Student: The target is an arsenate reductase from candidate-phyla bacteria, with the sequence MRAILYDKSCDCPASELARRALADARVDFESRSLEAHPVDRDGALRLARGAKRFLVKTGAGFVRRDAVEEPVSDAQALDWLLHEDGLLRVPVLVWGDLLVRGYTDELYARALAEPPAPS

The starting antibody Fv is VH: EVQLVESGGGLVQPGGSLRLSCAASGFTFDDYSMNWVRQAPGKGLEWVSYIYDDSDYIYYADSVKGRFTISRDNAKNSLYLQMNSLRAEDTAVYYCARLNLLVYPRPGLDEGAYWGQGTLVTVSS VL: DIVMTQSPLSLPVTPGEPASISCRSSQSLLDINNKNRLDWYLQKPGQSPQLLIYLASNRASGVPDRFSGSGSGTDFTLKISRVEAEDVGVYYCMQSGSKPTFGQGTRLEIK

The predicted pose of the binder on its target:
């Protein structure tokens, strides 16, 4: 299952770290830059609705959410995924039913420990 | 009452370095992107740099890219600008600003824009 | 980068008369959310800039209703229906995309 990384191509240290972490782990992924493919409110909601597992950066840590057991409302999804200017808060990793928002070393270590099942 | 207070300006020689600070109060600092904007004496406004509320996205004007570094410490409600390899054309008043980027209403966010008083940086031999 | 062009650059006005300032962008400011990312600022003598109009046409809190903004895409206008002495200063348009840019400024003076 190929991962999609929504990122920025420059001036975004978190995007660079995310790309490096995926490459180092040999994850097959495609980058979609926000510069070329901006993601608005409706796009962010579509991403959230497609996910069953969430890992979301919160300050220095993160939260883990099983959306099957505790559904993510649209209000919560927008709070997690959308910047005040109405655009997606990159980096965002979509990998099967997993959505990861933001980057820390711990967050990506957790995401890489829980990959989607092979198709 | 929203307040933004810049500090750290001064006189510096070309090639030197300076670090600007901005202390924020009166709003939830970690909910907003922050900016530096500068104004050379007798000239117009020039945007310098922008940083997301959790520092995951950072953007620079081409004129400062590679020389300036924006950062923030949300625990201290503070915004910073590290300026290296300074040039005479960097002489300006530097403003800390919360620009209005809100596109649609959200609870706890407002449409206001706020600027500090500015801090003068002079780059001269 | 988006270039913002203001006209006129200098605007002497008689008190009580209307004033109009134009701002033109090198590319459309209508974003993916159908918002025109164009703001107007006033910098009074010796002061920091203050927001007048955001998203092309919305007055900021505390701004008198004699100020109005209009336009879409690449052409925008700030109007002052009746200029008062306190309105002197430099007016800037700014596009608020991913890399903000300002117009050159319009200096409004009382004749």
């Amino acid at each position: 299952m190929r991962a999609i990384l929504y990122d920025k191509s420059c001036d975004c240290p978190a995007s660079e770290l995310a790309r490096r972490a995926l490459a180092d782990a040999r994850v097959d992924f495609e980058s979609r830059s926000l510069e070329a493919h901006p993601v608005d409110r409706d796009g962010a909601l579509r991403l959230a609705r497609g996910a069953k597992r969430f890992l979301v950066k919160t300050g220095a840590g993160f939260v883990r959410r099983d959306a099957v057991e505790e559904p993510v409302s649209d209000a919560q999804a927008l709070d997690w995924l959308l910047h005040e200017d109405g655009l997606l808060r990159v980096p965002v990793l979509v990998w099967g039913d997993l959505l990861v928002r933001g980057y820390t070393d711990e967050l990506y270590a957790r995401a890489l420990a829980e990959p989607p099942a092979p198709s | 009452e929203v307040q933004l207070v810049e500090s750290g300006g001064g006189l510096v020689q070309p090639g030197g370095s300076l670090r600007l600070s901005c202390a924020a109060s009166g709003f939830t600092f970690d909910d907003y992107s922050m900016n530096w904007v500068r104004q050379a004496p007798g000239k117009g406004l020039e945007w310098v740099s922008y940083i997301y509320d959790d520092s995951d996205y950072i953007y620079y004007a081409d004129s400062v890219k590679g020389r300036f570094t924006i950062s923030r410490d949300n625990a201290k409600n503070s915004l910073y600008l590290q300026m290296n390899s300074l040039r005479a054309e960097d002489t300006a008043v530097y403003y800390c600003a919360r620009l209005n980027l809100l596109v649609y209403p959200r609870p706890g966010l407002d449409e206001g824009a706020y600027w500090g008083q500015g801090t003068l940086v002079t780059v001269s031999s | 980068d988006i270039v913002m062009t203001q006209s006129p650059l200098s605007l002497p006005v008689t008190p009580g008369e209307p004033a109009s300032i134009s701002c033109r962008s090198s590319q459309s400011l209508l974003d993916i959310n159908n918002k025109n990312r164009l703001d107007w600022y006033l910098q009074k003598p010796g002061q920091s800039p203050q927001l007048l109009i955001y998203l092309a046409s919305n007055r900021a809190s505390g701004v008198p209703d004699r100020f109005s903004g209009s336009g879409s895409g690449t052409d925008f206008t700030l109007k002052i229906s009746r200029v008062e002495a306190e309105d002197v200063g430099v007016y800037y348009c700014m596009q608020s995309g991913s890399k903000p840019t300002f117009g050159q400024g319009t200096r409004l003076e009382i004749k």

How does it sit on the target?

Tutor: Structures and binding changes here are computed, not measured, and reflect how a prediction model rates each interface. Antibody residues carry H: or L: and are numbered sequentially along each chain; unprefixed residues are the target's.

CDR-H3 lies along the target loop from Leu82 to Gly86, with a backbone hydrogen bond between H:Val103 and Glu84. In CDR-H2, H:Asp53, H:Asp54 and H:Asp56 form salt bridges with a basic patch of Lys57, Arg89 and Arg101. CDR-L1 reaches Pro38, Asp40 and Gly86.

Student: What does L:p.Asp31Tyr do in CDR-L1?

Tutor: This variant ranks lower than the starting design, which remains the incumbent, our best so far. The aspartate has no stable target contact, and the variant cannot be placed reliably, so contacts offer no explanation.

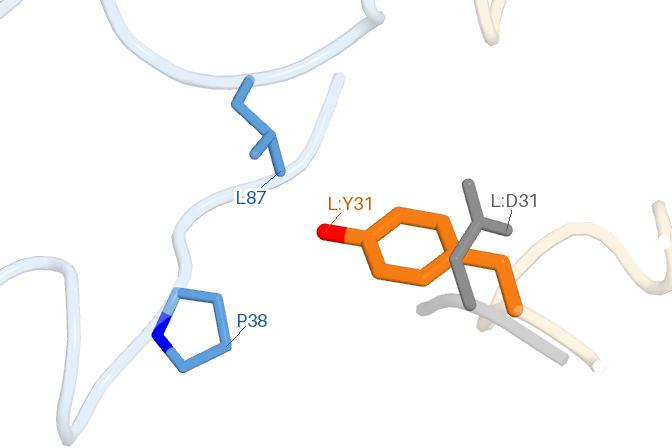
L:p.Asp31Tyr overlaid on the earlier pose near Pro38 and Leu87, with the old side chain gray, the new one orange and target residues blue. These views use one predicted model apiece and draw its polar contacts as dashes; the discussion ignores those that don't recur across predictions.

Student: And H:p.Asp31Arg, in CDR-H1?

Tutor: Computed binding goes up sharply, making this the incumbent. The aspartate only grazes Glu84, whereas arginine forms a salt bridge with Asp79. A long, positive side chain plausibly suits this acidic stretch better.

The pose also shifts. H:Ser33 gains a hydrogen bond to Glu84, and H:Tyr50 to His83 and Glu84. Meanwhile H:Asp56 loses Lys57, H:Tyr57 leaves Cys12, and H:Arg106 releases the Leu82 backbone.

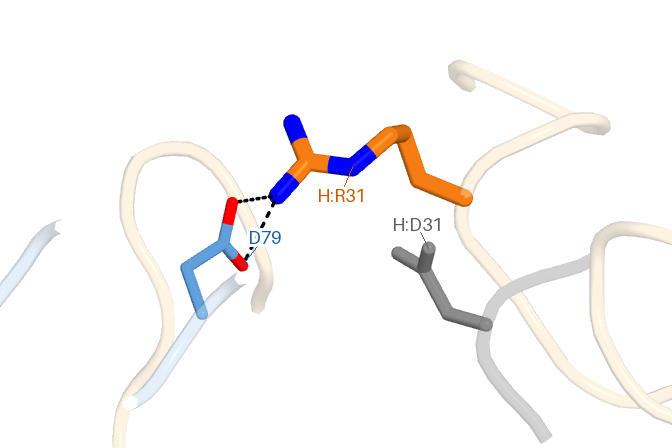
H:p.Asp31Arg with target Asp79.

Student: With H:Arg31 carried forward, how does H:p.Arg106Ile fare in CDR-H3?

Tutor: It is a far poorer predicted binder. In the incumbent, H:Arg106 also pairs with Asp79, despite lying near the positive Arg89. Isoleucine rests against Leu82 but cannot make that salt bridge, and new packing elsewhere apparently fails to compensate.

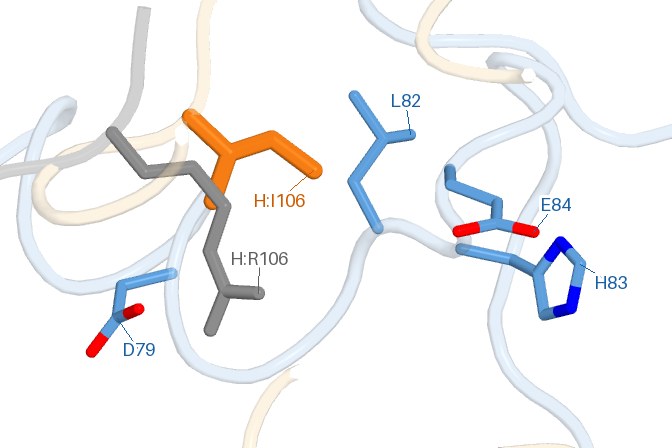
H:p.Arg106Ile with target Asp79, Leu82, His83 and Glu84.

Student: What about L:p.Asn33Asp, in CDR-L1?

Tutor: Predicted affinity decreases greatly. The asparagine lightly brushes Arg41, Asp85 and Gly86. A negative charge near Asp85 might be unwelcome, but the variant's placement is too uncertain to show this.

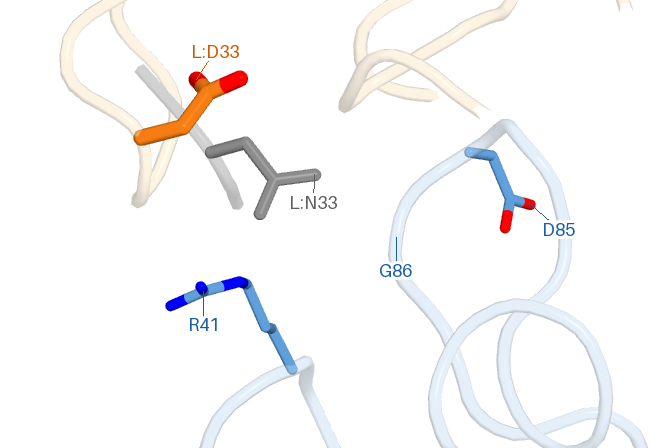
L:p.Asn33Asp with target Arg41, Asp85 and Gly86.

Student: And L:p.Arg37Tyr, in the same loop?

Tutor: It underperforms badly in silico. Arginine hydrogen-bonds to the Glu84 backbone, while tyrosine finds no lasting partner. Losing that hold on the target loop probably matters, even though H:Arg106 regains its bond to Leu82.

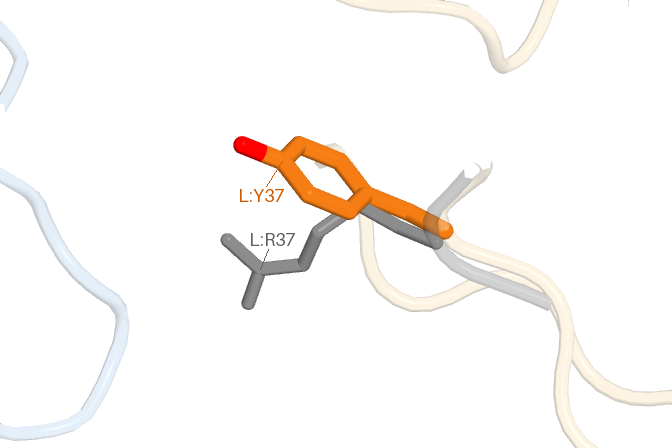
L:p.Arg37Tyr, with the earlier binder overlaid on the new pose.

Student: How does H:p.Arg106Gln compare?

Tutor: It ranks far lower than the incumbent. Glutamine gives up the Asp79 salt bridge and merely skims Leu82, His83 and Glu84. H:Asp56 recovers Lys57, but H:Tyr50 and H:Tyr52 lose contacts with Glu84. Polarity without charge seems insufficient here.

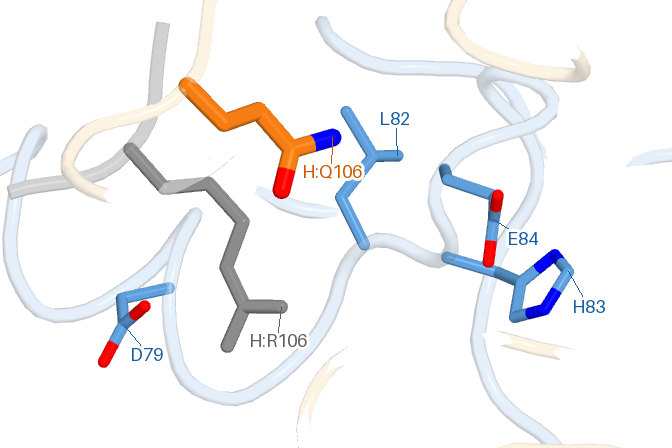
H:p.Arg106Gln with target Asp79, Leu82, His83 and Glu84.

Student: What happens with H:p.Asp53Asn, in CDR-H2?

Tutor: Computed binding goes down steeply. Aspartate pairs with Arg89, while the similarly sized but neutral asparagine keeps no consistent contact. The bridge from H:Asp54 to Lys57 and the bond from H:Tyr50 to Glu84 also go, suggesting that this charge helps position its neighbours.

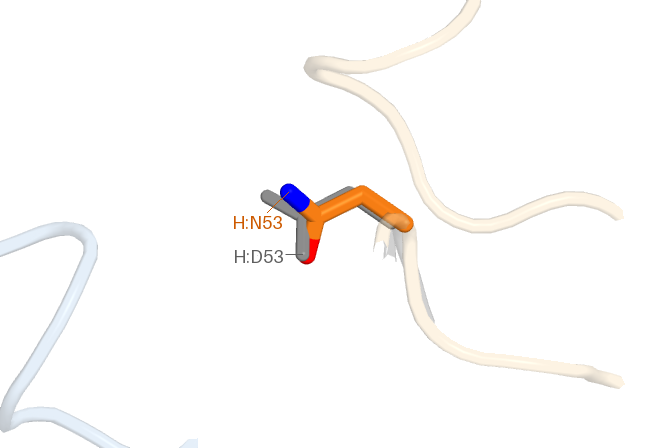
H:p.Asp53Asn, with the earlier binder overlaid on the new pose.

Student: And H:p.Leu109Ala, in CDR-H3?

Tutor: This is a much poorer predicted binder. Neither residue stably touches the target, so contacts do not explain it. Leucine may support the loop's shape, but that is conjecture.

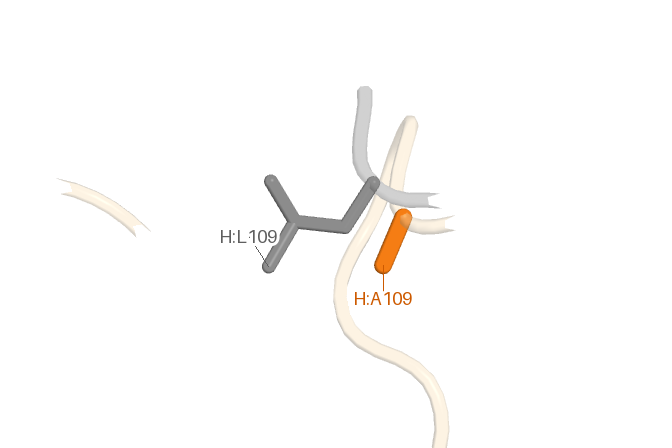
The site of H:p.Leu109Ala.

Student: What does H:p.Arg106Tyr give?

Tutor: Predicted affinity decreases sharply. The variant has no trustworthy pose, but tyrosine lacks the charge to pair with Asp79. With aliphatic, polar and aromatic replacements all falling short, that salt bridge is the likely common factor.

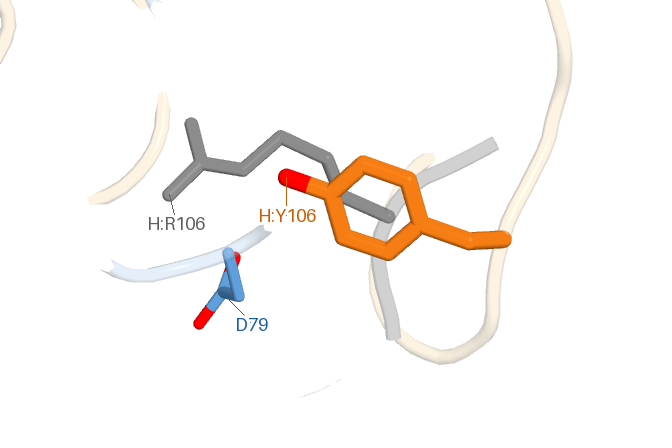
H:p.Arg106Tyr overlaid on the earlier pose, with target Asp79.

Student: What about L:p.Asp31Tyr on the incumbent carrying H:Arg31?

Tutor: It outperforms the incumbent in silico and takes its place. Where aspartate has no stable partner, tyrosine lies against Asp85 and hydrogen-bonds to its backbone. H:Leu102 also gains packing with Glu84, and H:Val103 with Gly86. The same substitution ranks lower on the starting design, so its value seems to depend on the pose that comes with H:Arg31.

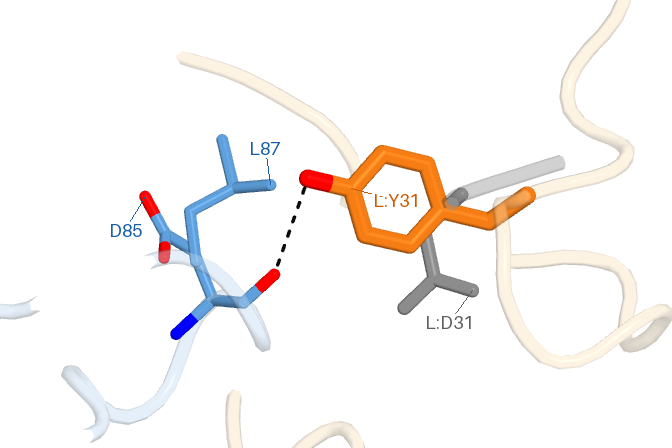
L:p.Asp31Tyr with target Asp85 and Leu87.

Student: Keeping both substitutions, what does H:p.Tyr57Phe do in CDR-H2?

Tutor: It ranks much lower. Tyrosine nestles against Lys8, His83 and Arg89 and hydrogen-bonds to the backbones of Leu88 and Val90. Phenylalanine loses those bonds and settles against Lys8, Cys12 and Val90, while H:Tyr50 and H:Tyr52 lose contacts with Glu84. Since only the hydroxyl is removed, it probably anchors this arrangement.

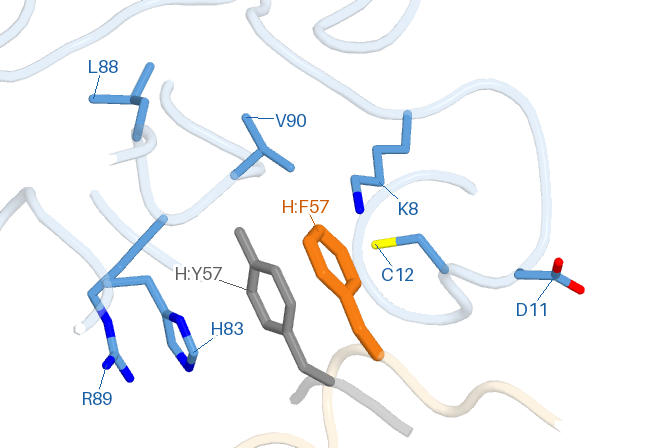
H:p.Tyr57Phe with target Lys8, Cys12, His83, Leu88, Arg89 and Val90.

Student: And H:p.Leu102Gly, in CDR-H3?

Tutor: Computed binding goes down. Leucine presses against Glu84, which glycine hardly reaches. H:Val103 and L:Ile32 lose their packing with Gly86, although L:Tyr31 picks up contacts there. Leucine's bulk seems to help seat the target loop.

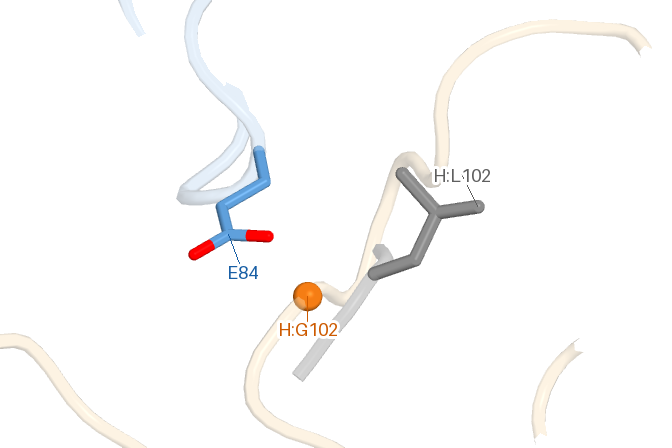
H:p.Leu102Gly with target Glu84.

Student: How does H:p.Tyr57Leu fare?

Tutor: It underperforms in silico by a wide margin. Leucine contacts Lys8 and Cys12 but cannot supply tyrosine's bonds to Leu88 and Val90. The pose shifts, and H:Tyr50 lets go of Glu84. As with phenylalanine, hydrophobic contact alone appears inadequate.

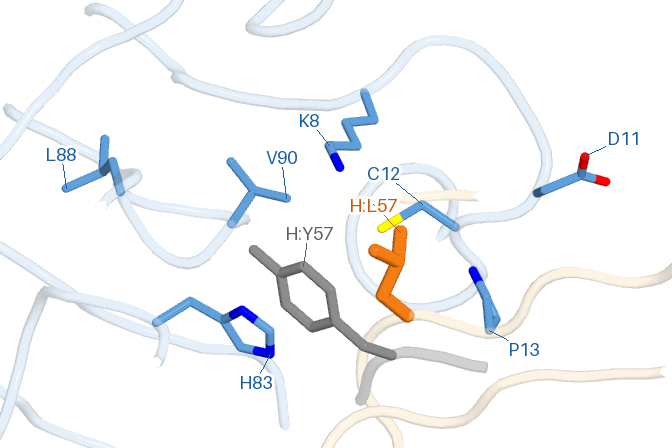
H:p.Tyr57Leu with target Lys8, Cys12, His83, Leu88 and Val90.

Student: What about H:p.Leu102Val?

Tutor: Predicted affinity decreases greatly. Valine makes only glancing contact with Glu84, H:Val103 loses Gly86, and H:Tyr57 loses its bond to Leu88. Both replacements suggest that leucine's reach matters. Size alone cannot explain why valine fares worse than glycine; its branching near the backbone may contribute.

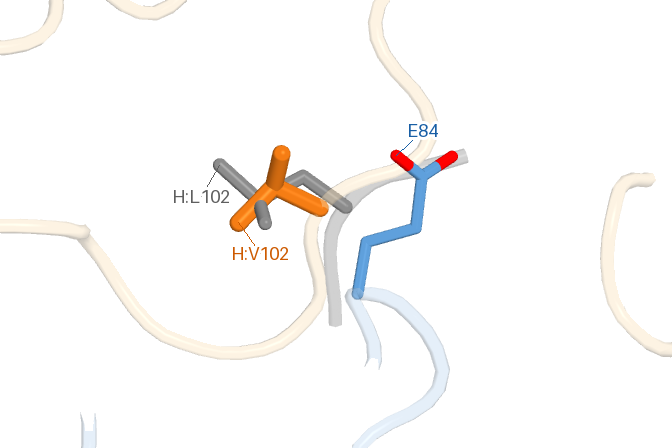
H:p.Leu102Val with target Glu84.

Student: And L:p.Tyr31Phe, in CDR-L1?

Tutor: Computed binding is essentially unchanged, so the incumbent keeps tyrosine. Phenylalanine trades the Asp85 contacts for packing against Leu87. This hydroxyl appears dispensable, unlike that of H:Tyr57, perhaps because the ring finds a comparable alternative.

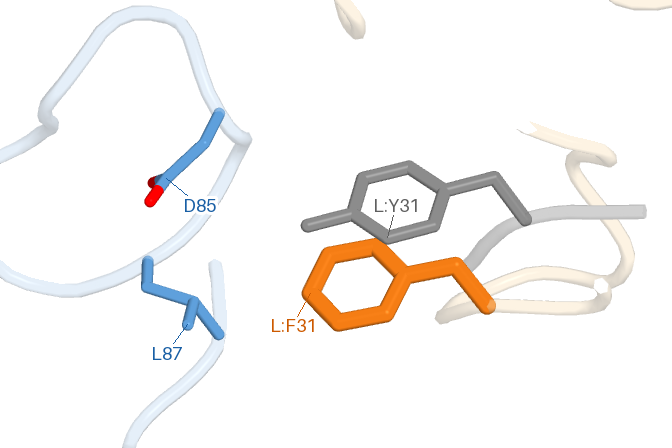
L:p.Tyr31Phe with target Asp85 and Leu87.

Student: Which design ranks highest overall?

Tutor: The one combining H:p.Asp31Arg and L:p.Asp31Tyr. It is a far better predicted binder than the start, with a confidently modelled interface. Its sequence is VH: EVQLVESGGGLVQPGGSLRLSCAASGFTFDRYSMNWVRQAPGKGLEWVSYIYDDSDYIYYADSVKGRFTISRDNAKNSLYLQMNSLRAEDTAVYYCARLNLLVYPRPGLDEGAYWGQGTLVTVSS VL: DIVMTQSPLSLPVTPGEPASISCRSSQSLLYINNKNRLDWYLQKPGQSPQLLIYLASNRASGVPDRFSGSGSGTDFTLKISRVEAEDVGVYYCMQSGSKPTFGQGTRLEIK

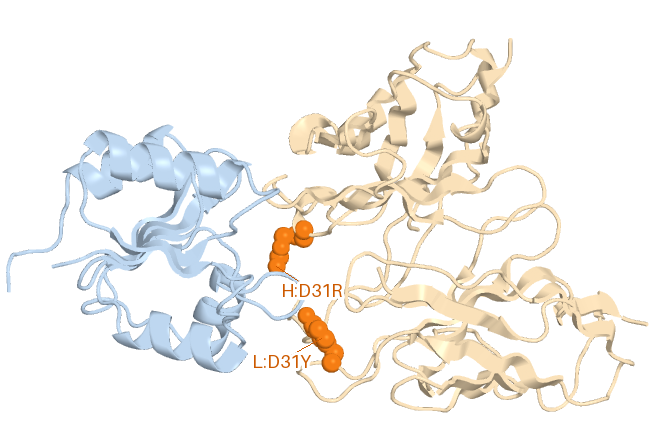
The final complex, with the target pale blue, the binder pale orange, and the side chains from H:p.Asp31Arg and L:p.Asp31Tyr as orange spheres.

Student: So what does this target want from a binder?

Tutor: The predictions favor matched charges around a closely held target loop. Asp79 takes arginines at H:31 and H:106, while Arg89 takes aspartates at H:53, H:54 and H:56, with H:Asp54 also reaching Lys57.

Along the loop, H:Ser33, H:Tyr50, H:Tyr52 and H:Val103 hydrogen-bond to Glu84, and H:Tyr104 lies against Arg41, Leu82 and Gly86. The preferred residues nearby are tyrosine at H:57 for its bonds to the target backbone, leucine at H:102 for reach, and arginine at L:37. With H:Arg31 present, either tyrosine or phenylalanine suits L:31.

The predictions disfavor neutralizing H:Arg106 or H:Asp53, removing the H:Tyr57 hydroxyl, and placing aspartate at L:33. They also disfavor shortening H:Leu102 or H:Leu109, even though the latter has no stable contact with the target.